Reading side-chain changes in a minibinder against an integrase

The starting design is a 65-residue minibinder that lays its second and third helices against an integrase from Pseudomonadota, possibly a single domain of that protein.

Target sequence: MRFKRYGRYEFTDTPRKRAAFARKQRLEREAFPLFADQIAAEQIGADEEMKGRREQWDRQTAADRSRRATQWRKARGRLRGYRAPVRSALHAYWQQCRWPADPEYLLTMLHMYDTGRLSLPDTSPTN

Starting binder sequence: SPERTMAELFERSNRMPDDEFDRFMFGLLRAAADGETDYGLDPEQLLDVIAASHNRRPAMRRAAQ

Predicted complex (target, then binder):
Amino acid sequence: MRFKRYGRYEFTDTPRKRAAFARKQRLEREAFPLFADQIAAEQIGADEEMKGRREQWDRQTAADRSRRATQWRKARGRLRGYRAPVRSALHAYWQQCRWPADPEYLLTMLHMYDTGRLSLPDTSPTN
Amino acid sequence: SPERTMAELFERSNRMPDDEFDRFMFGLLRAAADGETDYGLDPEQLLDVIAASHNRRPAMRRAAQ
Repeated sequence: MRFKRYGRYEFTDTPRKRAAFARKQRLEREAFPLFADQIAAEQIGADEEMKGRREQWDRQTAADRSRRATQWRKARGRLRGYRAPVRSALHAYWQQCRWPADPEYLLTMLHMYDTGRLSLPDTSPTN
Repeated sequence: SPERTMAELFERSNRMPDDEFDRFMFGLLRAAADGETDYGLDPEQLLDVIAASHNRRPAMRRAAQ
């Protein structure tokens, strides 16, 4: 089981989204035909700048992303070790508390569960 | 004393509206997750306050639905 808001990677770059963006850029050029070449040049420049900003952000955050990916893998692995009723109750608790999507906070919640701090419904042992 | 501080934070959280409560709990959670002291409480004491406050409050949120 995965926590809905914290264990899923959101798609931000799909063929449909790329096609929609390209159509928007085409319509911008078509709206002002006399300036279409200038608009196209600005669009290329903006696209290159946005790509550069993404690449710089990716480099600046690569260590953090690697650490976060490791933490997510650890948290998901620990969740797989709990029985299904416990995982369901933890999922409900997480949603109730509205905690941000961050693996560090998920690991903290699991620590709170392991140390007996959480009051969870319907977590009776089975087996 | 840590026990008095914990009781005070718990009672403060009980009086907060949902938005303020969430921000208050997030601040405590961030400090505890980072291994930092806040309000003179160590991380484990912060988790005790967080758990007590959230354990009390879920029924009130369901009733507000």

The binder's second helix rests against the target's Trp99, Pro100, Tyr105 and Thr108. Its third helix runs from the target's His111, Met112 and loop residues Arg117 and Ser119 across to Tyr93, Gln96 and Cys97. All structures and outcomes here are computed predictions, with no experimental test behind them.

Each round makes one change to the binder and compares the result with the parent sequence, the best design up to that point.

1. Binder Ala51 lies against the target's Arg117, so what does Ala51→Trp do? The calculation strongly disfavors it, and the variant has no reliable predicted placement. An indole ring probably needs far more room than the methyl group it replaces. The parent sequence stands.

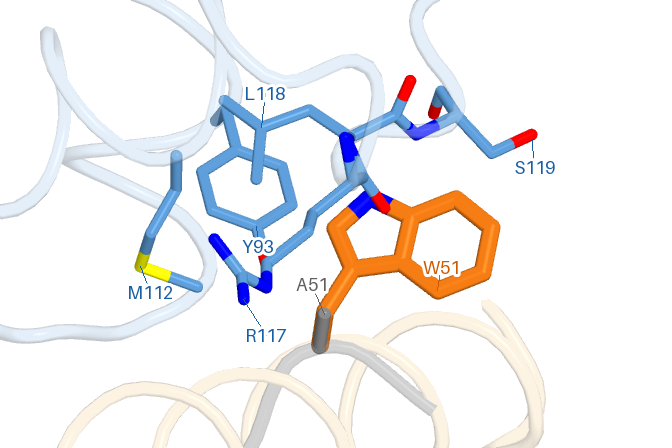
Ala51→Trp overlaid on the parent pose near target Met112, Arg117 and Leu118, with the old side chain gray, the new one orange and target residues blue. Each close-up shows one of several predicted models, with close polar atoms joined by dashes; the text counts only contacts that most of the models share.

2. Binder Asn55 touches the target's Ser119 and hydrogen-bonds to the backbone of Arg117 and Ser119. How does Asn55→His fare? It is heavily disfavored, leaving the binding mode uncertain, and is dropped. Histidine can form hydrogen bonds, but its ring may not present them where this loop's backbone needs them.

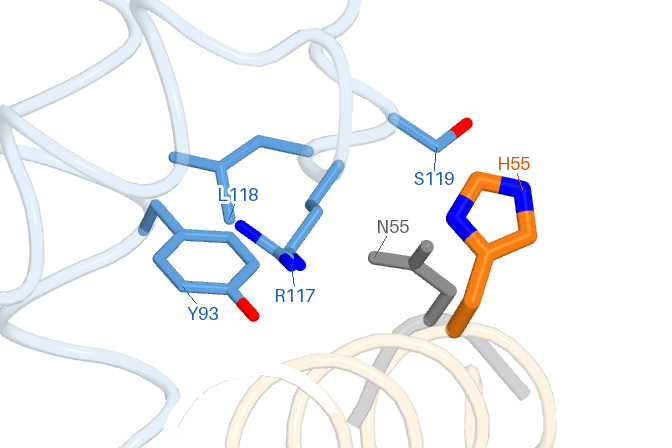
Asn55→His overlaid on the parent pose beside target Arg117, Leu118 and Ser119.

3. What about Asn55→Thr, at the same link to the target's Arg117 and Ser119 backbone? This too is strongly disfavored and discarded, with no dependable pose. Together, the two replacements suggest that polarity is insufficient without the reach and geometry of asparagine's amide.

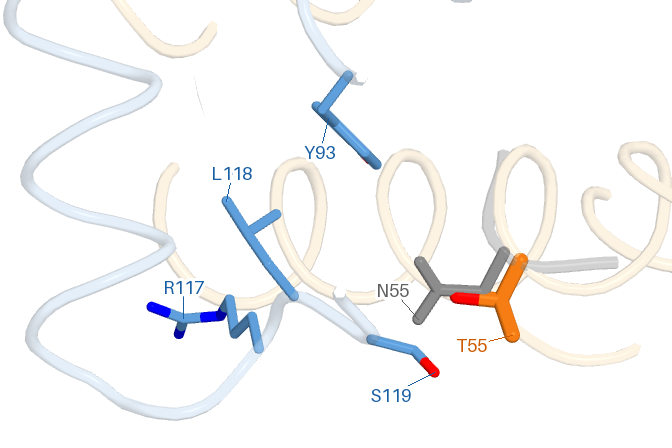
Asn55→Thr overlaid on the parent pose beside target Tyr93, Arg117 and Ser119.

4. Binder Phe26 sits against the target's Pro100 and Tyr105. What follows from Phe26→His? The calculation favors it, and the variant becomes the parent sequence. His26 keeps the Pro100 contact, gives up Tyr105 and hydrogen-bonds to the backbone of the target's Arg98, while binder His54 loses touch with Tyr93. A ring that can also satisfy a backbone polar group seems to suit this loop.

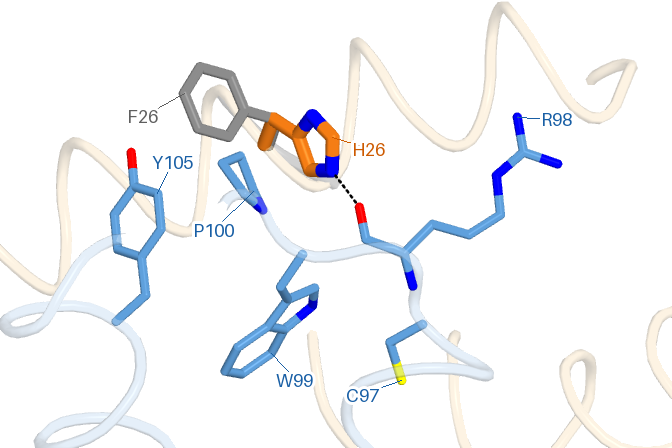
Phe26→His with target Arg98, Pro100 and Tyr105.

5. Binder His54 now rests on the target's Cys97. How does His54→Met compare? It is disfavored, so histidine stays. Met54 keeps Cys97 and also reaches the target's Trp99, yet the added contact brings no benefit. Histidine's compact, polar ring may simply fit here better than a flexible nonpolar chain.

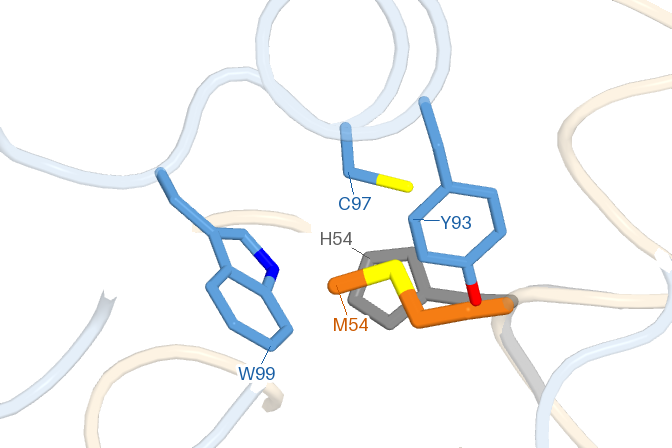
His54→Met with target Tyr93, Cys97 and Trp99.

6. Binder Glu44 hydrogen-bonds to the target's His111 and holds Arg117 through a salt bridge and a backbone hydrogen bond. What is the effect of Glu44→Gln? The calculation comes down heavily against it and cannot place the binder with confidence. Glutamine has nearly the same shape but no charge, which points to the salt bridge as the important loss. Glu44 is retained.

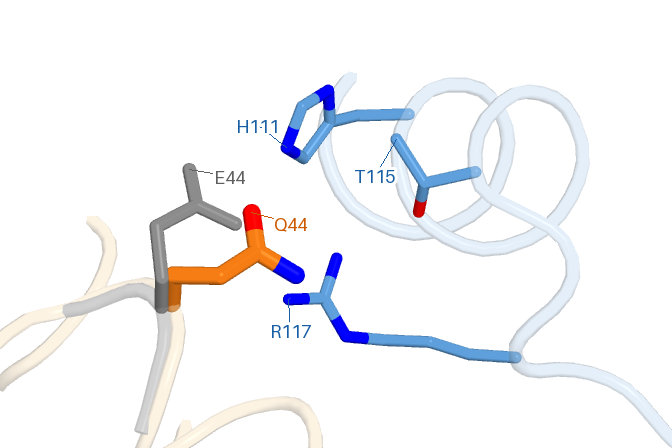
Glu44→Gln overlaid on the parent pose near target His111, Thr115 and Arg117.

7. Where binder Ala33 meets the target's Tyr105, what comes of Ala33→Asn? The change is disfavored and left behind. Asn33 still touches Tyr105 and adds a hydrogen bond to the target's Thr108, but binder Arg61 loses its bond to the Gln96 backbone. The new bond may not repay the cost of fitting a larger, polar group against the tyrosine.

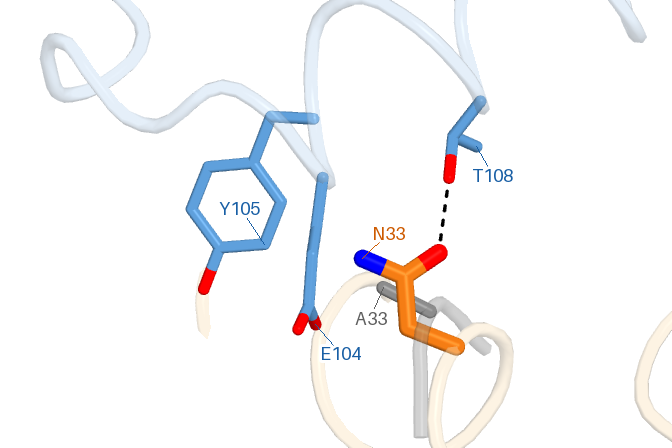
Ala33→Asn with target Glu104, Tyr105 and Thr108.

8. Binder Arg62 only grazes the target's Gln96. Where does Arg62→Val leave the design? It comes out about level, and the parent sequence is kept. Val62 is just as marginal a neighbor of Gln96, so this position probably contributes little with either side chain.

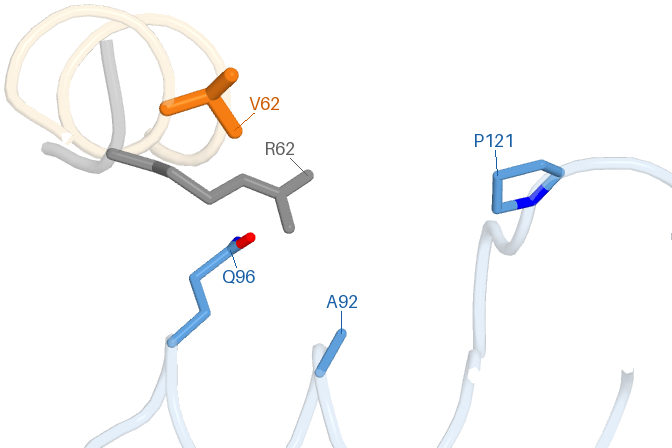
Arg62→Val with target Ala92, Gln96 and Pro121.

9. Back at binder His54, in contact with the target's Cys97, how is His54→Trp judged? The calculation disfavors it, and it is not adopted. Like methionine, tryptophan touches both Cys97 and Trp99 of the target. Neither more hydrophobic residue improves on histidine, though the contacts alone do not show why.

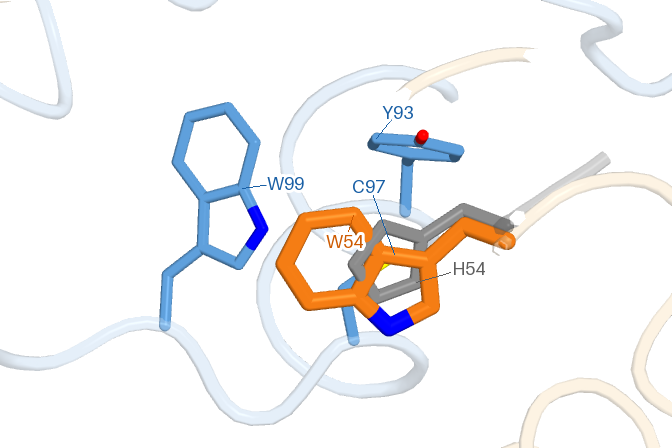
His54→Trp with target Tyr93, Cys97 and Trp99.

10. What happens with Ala51→Thr, where the binder's methyl group meets the target's Arg117? The variant is strongly disfavored and has no trustworthy pose, so alanine remains. Since a modest enlargement fares badly just as tryptophan does, the space here is probably very tight.

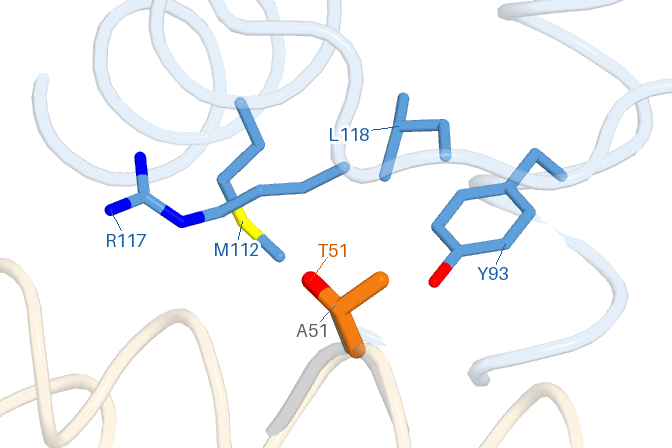
Ala51→Thr overlaid on the parent pose near target Met112, Arg117 and Leu118.

11. Binder Leu47 nestles among the target's Thr108, Met112 and Arg117. What does Leu47→Gln bring? It is sharply disfavored and set aside, with no convincing complex predicted. A polar amide is likely a poor match for the methyl group, methionine side chain and arginine stem that can surround a leucine here.

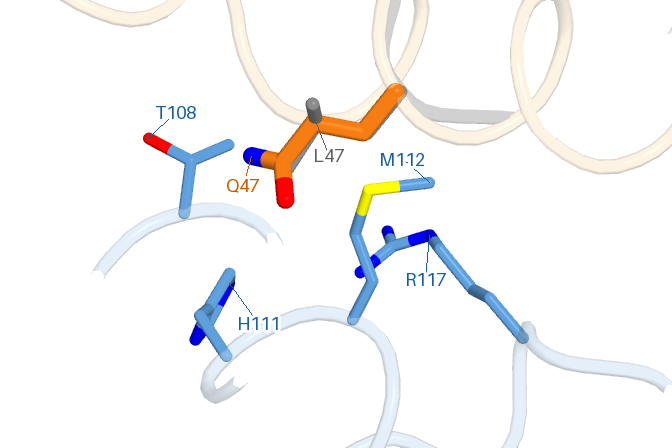
Leu47→Gln overlaid on the parent pose among target Thr108, Met112 and Arg117.

12. In that same site between the target's Thr108, Met112 and Arg117, how does Leu47→Asp do? The calculation strongly disfavors it and again finds no secure pose. Despite the positive arginine nearby, a short carboxylate probably pays heavily for leaving water and fills the space poorly. Leu47 stays.

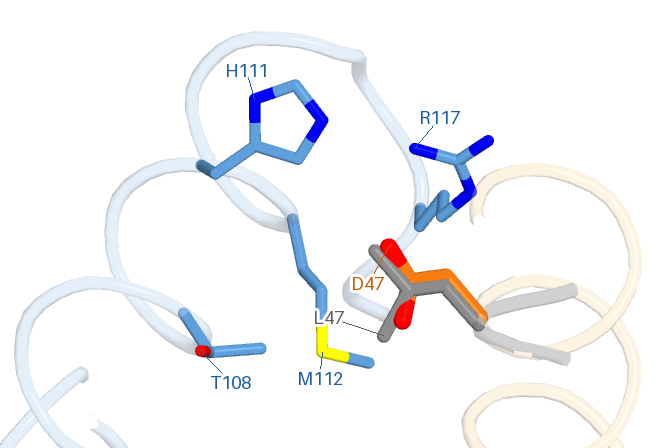
Leu47→Asp overlaid on the parent pose among target Thr108, His111, Met112 and Arg117.

13. In the parent sequence, binder Asp22 forms a salt bridge with the target's Arg98. What results from Asp22→Gln? The outcome is essentially unchanged, and Asp22 is kept. Gln22 rests against Arg98 while binder Asp18 takes over the salt bridge, which may cushion the loss. Elsewhere, binder Asn55 and Arg61 lose their bonds to the Arg117 and Gln96 backbones, respectively, and Arg61 no longer sits near the like-charged Arg98.

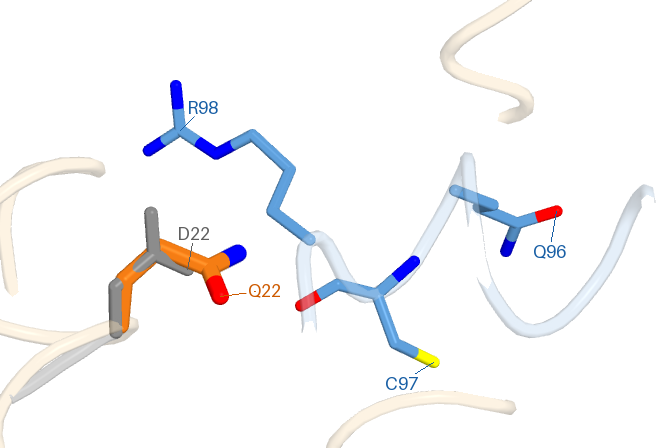
Asp22→Gln with target Gln96, Cys97 and Arg98.

14. Binder Ile50 makes only light contact with the target's Trp99 and Met112 in the current parent sequence. How does Ile50→Val turn out? It is strongly disfavored and goes no further. Val50 sits against Met112, but binder Ala33 loses contact with the target's Tyr105, and binder Asn55 no longer nestles against Ser119. Removing one carbon may shift how both helices sit, although the local contacts do not explain so large an effect.

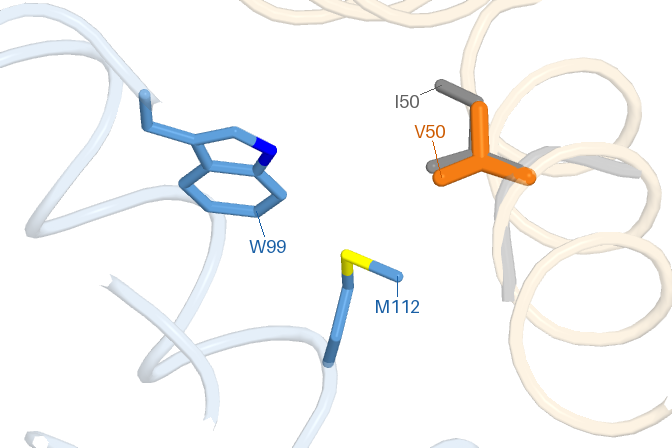
Ile50→Val with target Trp99 and Met112.

15. Binder Pro58 just brushes the target's Gln96. What does the calculation make of Pro58→Leu? It favors the change, which joins His26 in a new parent sequence. Leu58 lies against the target's Tyr93, Gln96 and Cys97, and binder Asn55 gains a hydrogen bond to Tyr93. Leucine probably covers surface that proline leaves open, and it may also steady the helix by restoring a backbone NH.

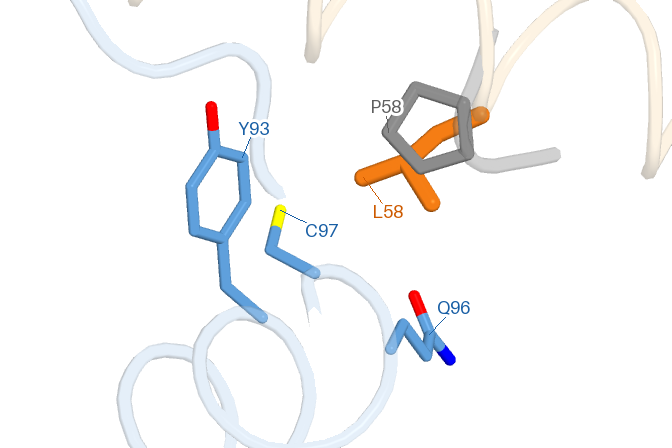
Pro58→Leu with target Tyr93, Gln96 and Cys97.

16. With binder Leu58 against the target's Tyr93, Gln96 and Cys97, what is the effect of Leu58→Phe? It is neither favored nor disfavored, so leucine carries on. Phe58 touches the same residues. Binder Ile50 gains contact with the target's Trp99 and binder His54 hydrogen-bonds to it, while binder Arg61 loses its bond to the Gln96 backbone. The patch appears to accept either sizeable hydrophobic side chain.

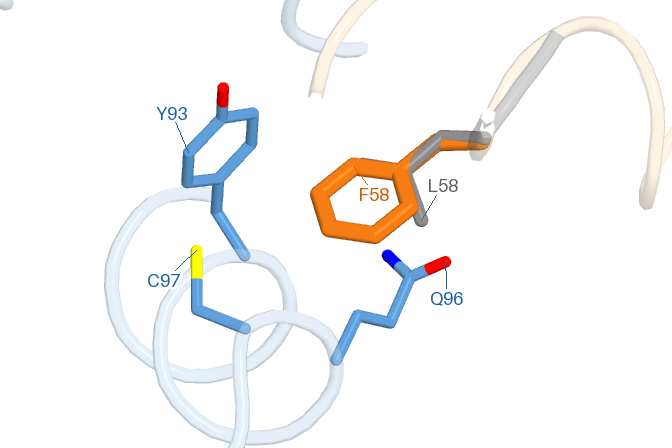
Leu58→Phe with target Tyr93, Gln96 and Cys97.

17. Binder Asp48 forms a salt bridge with the target's Arg117. How does Asp48→Val fare? The calculation weighs heavily against it, and no reliable arrangement of the complex emerges. Valine cannot pair with arginine and is a mediocre helix former, either of which could contribute. Asp48 is retained.

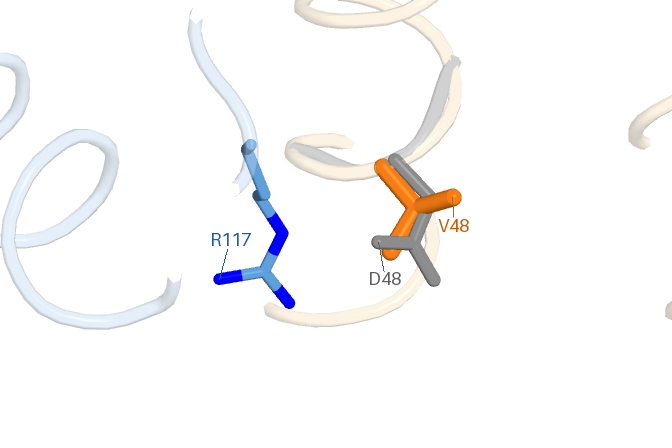
Asp48→Val overlaid on the parent pose beside target Arg117.

18. The parent sequence now carries Leu58, and its Glu44 still bonds to the target's His111 and Arg117. What does Glu44→Gln do in this setting? Once more it is strongly disfavored and dropped, with the binder's position unresolved. The added contacts farther along the helix apparently cannot make up for the missing charge.

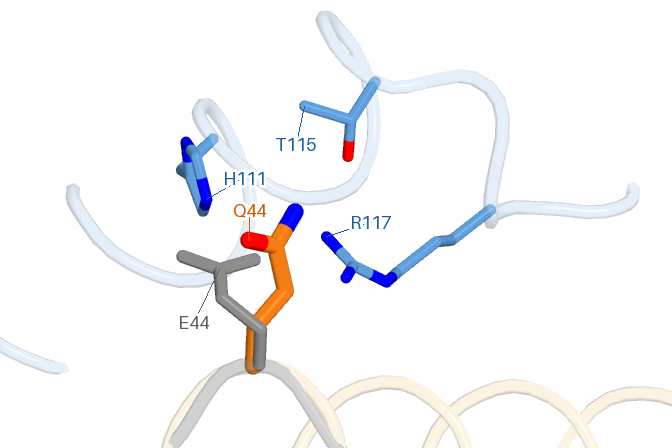
Glu44→Gln overlaid on the Leu58 parent pose near target His111, Thr115 and Arg117.

19. Binder Arg30 hydrogen-bonds to the target's Tyr105. What follows from Arg30→Lys? The calculation sees little difference, and the parent sequence holds. Lys30 only skims Tyr105, while binder Leu29 and Ile50 gain contacts with the target's Pro100 and Trp99, respectively. The hydrogen bond may be dispensable, or the new packing may offset its loss.

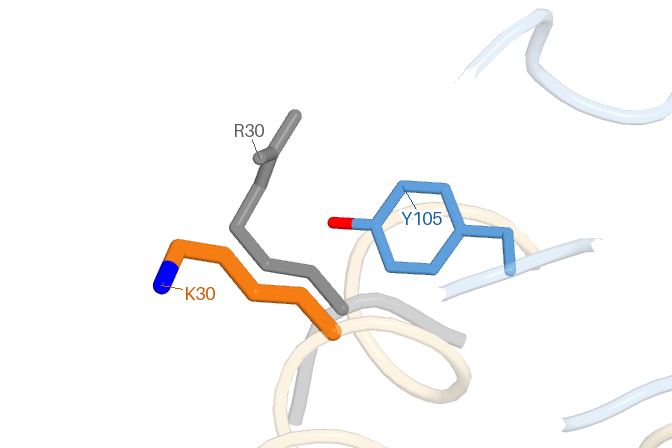
Arg30→Lys with target Tyr105.

The best design overall carries Phe26→His and Pro58→Leu. The calculation strongly favors it over the starting design and predicts its interface with confidence.

Final binder sequence: SPERTMAELFERSNRMPDDEFDRFMHGLLRAAADGETDYGLDPEQLLDVIAASHNRRLAMRRAAQ

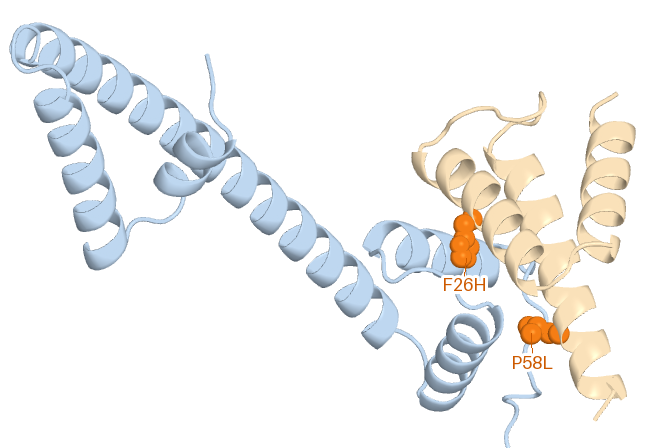
The whole final complex, with the target pale blue, the binder pale orange and the side chains that differ from the start as orange spheres.

What does this target want from a binder? Above all, the predictions favor a close match around its Arg117. That means negative charges at binder positions 44 and 48, a hydrophobic leucine at 47, a small alanine at 51, and an asparagine at 55 to meet the loop backbone. Nearby, position 50 does much better with isoleucine than with valine.

Toward the other end of the site, the predictions favor histidine at binder position 26, where it can both touch the target's Pro100 and bond to the Arg98 backbone. They also favor leucine or phenylalanine at 58 to cover the target's Tyr93, Gln96 and Cys97. Binder positions 22, 30 and 62 tolerate the replacements tried.

The changes to avoid, on these predictions, are removing either acid beside the target's Arg117, making position 47 polar, enlarging 51, shortening 50, or replacing the amide at 55. Asparagine at 33 and methionine or tryptophan at 54 are also disfavored despite making new contacts, so an extra contact does not by itself mean stronger predicted binding.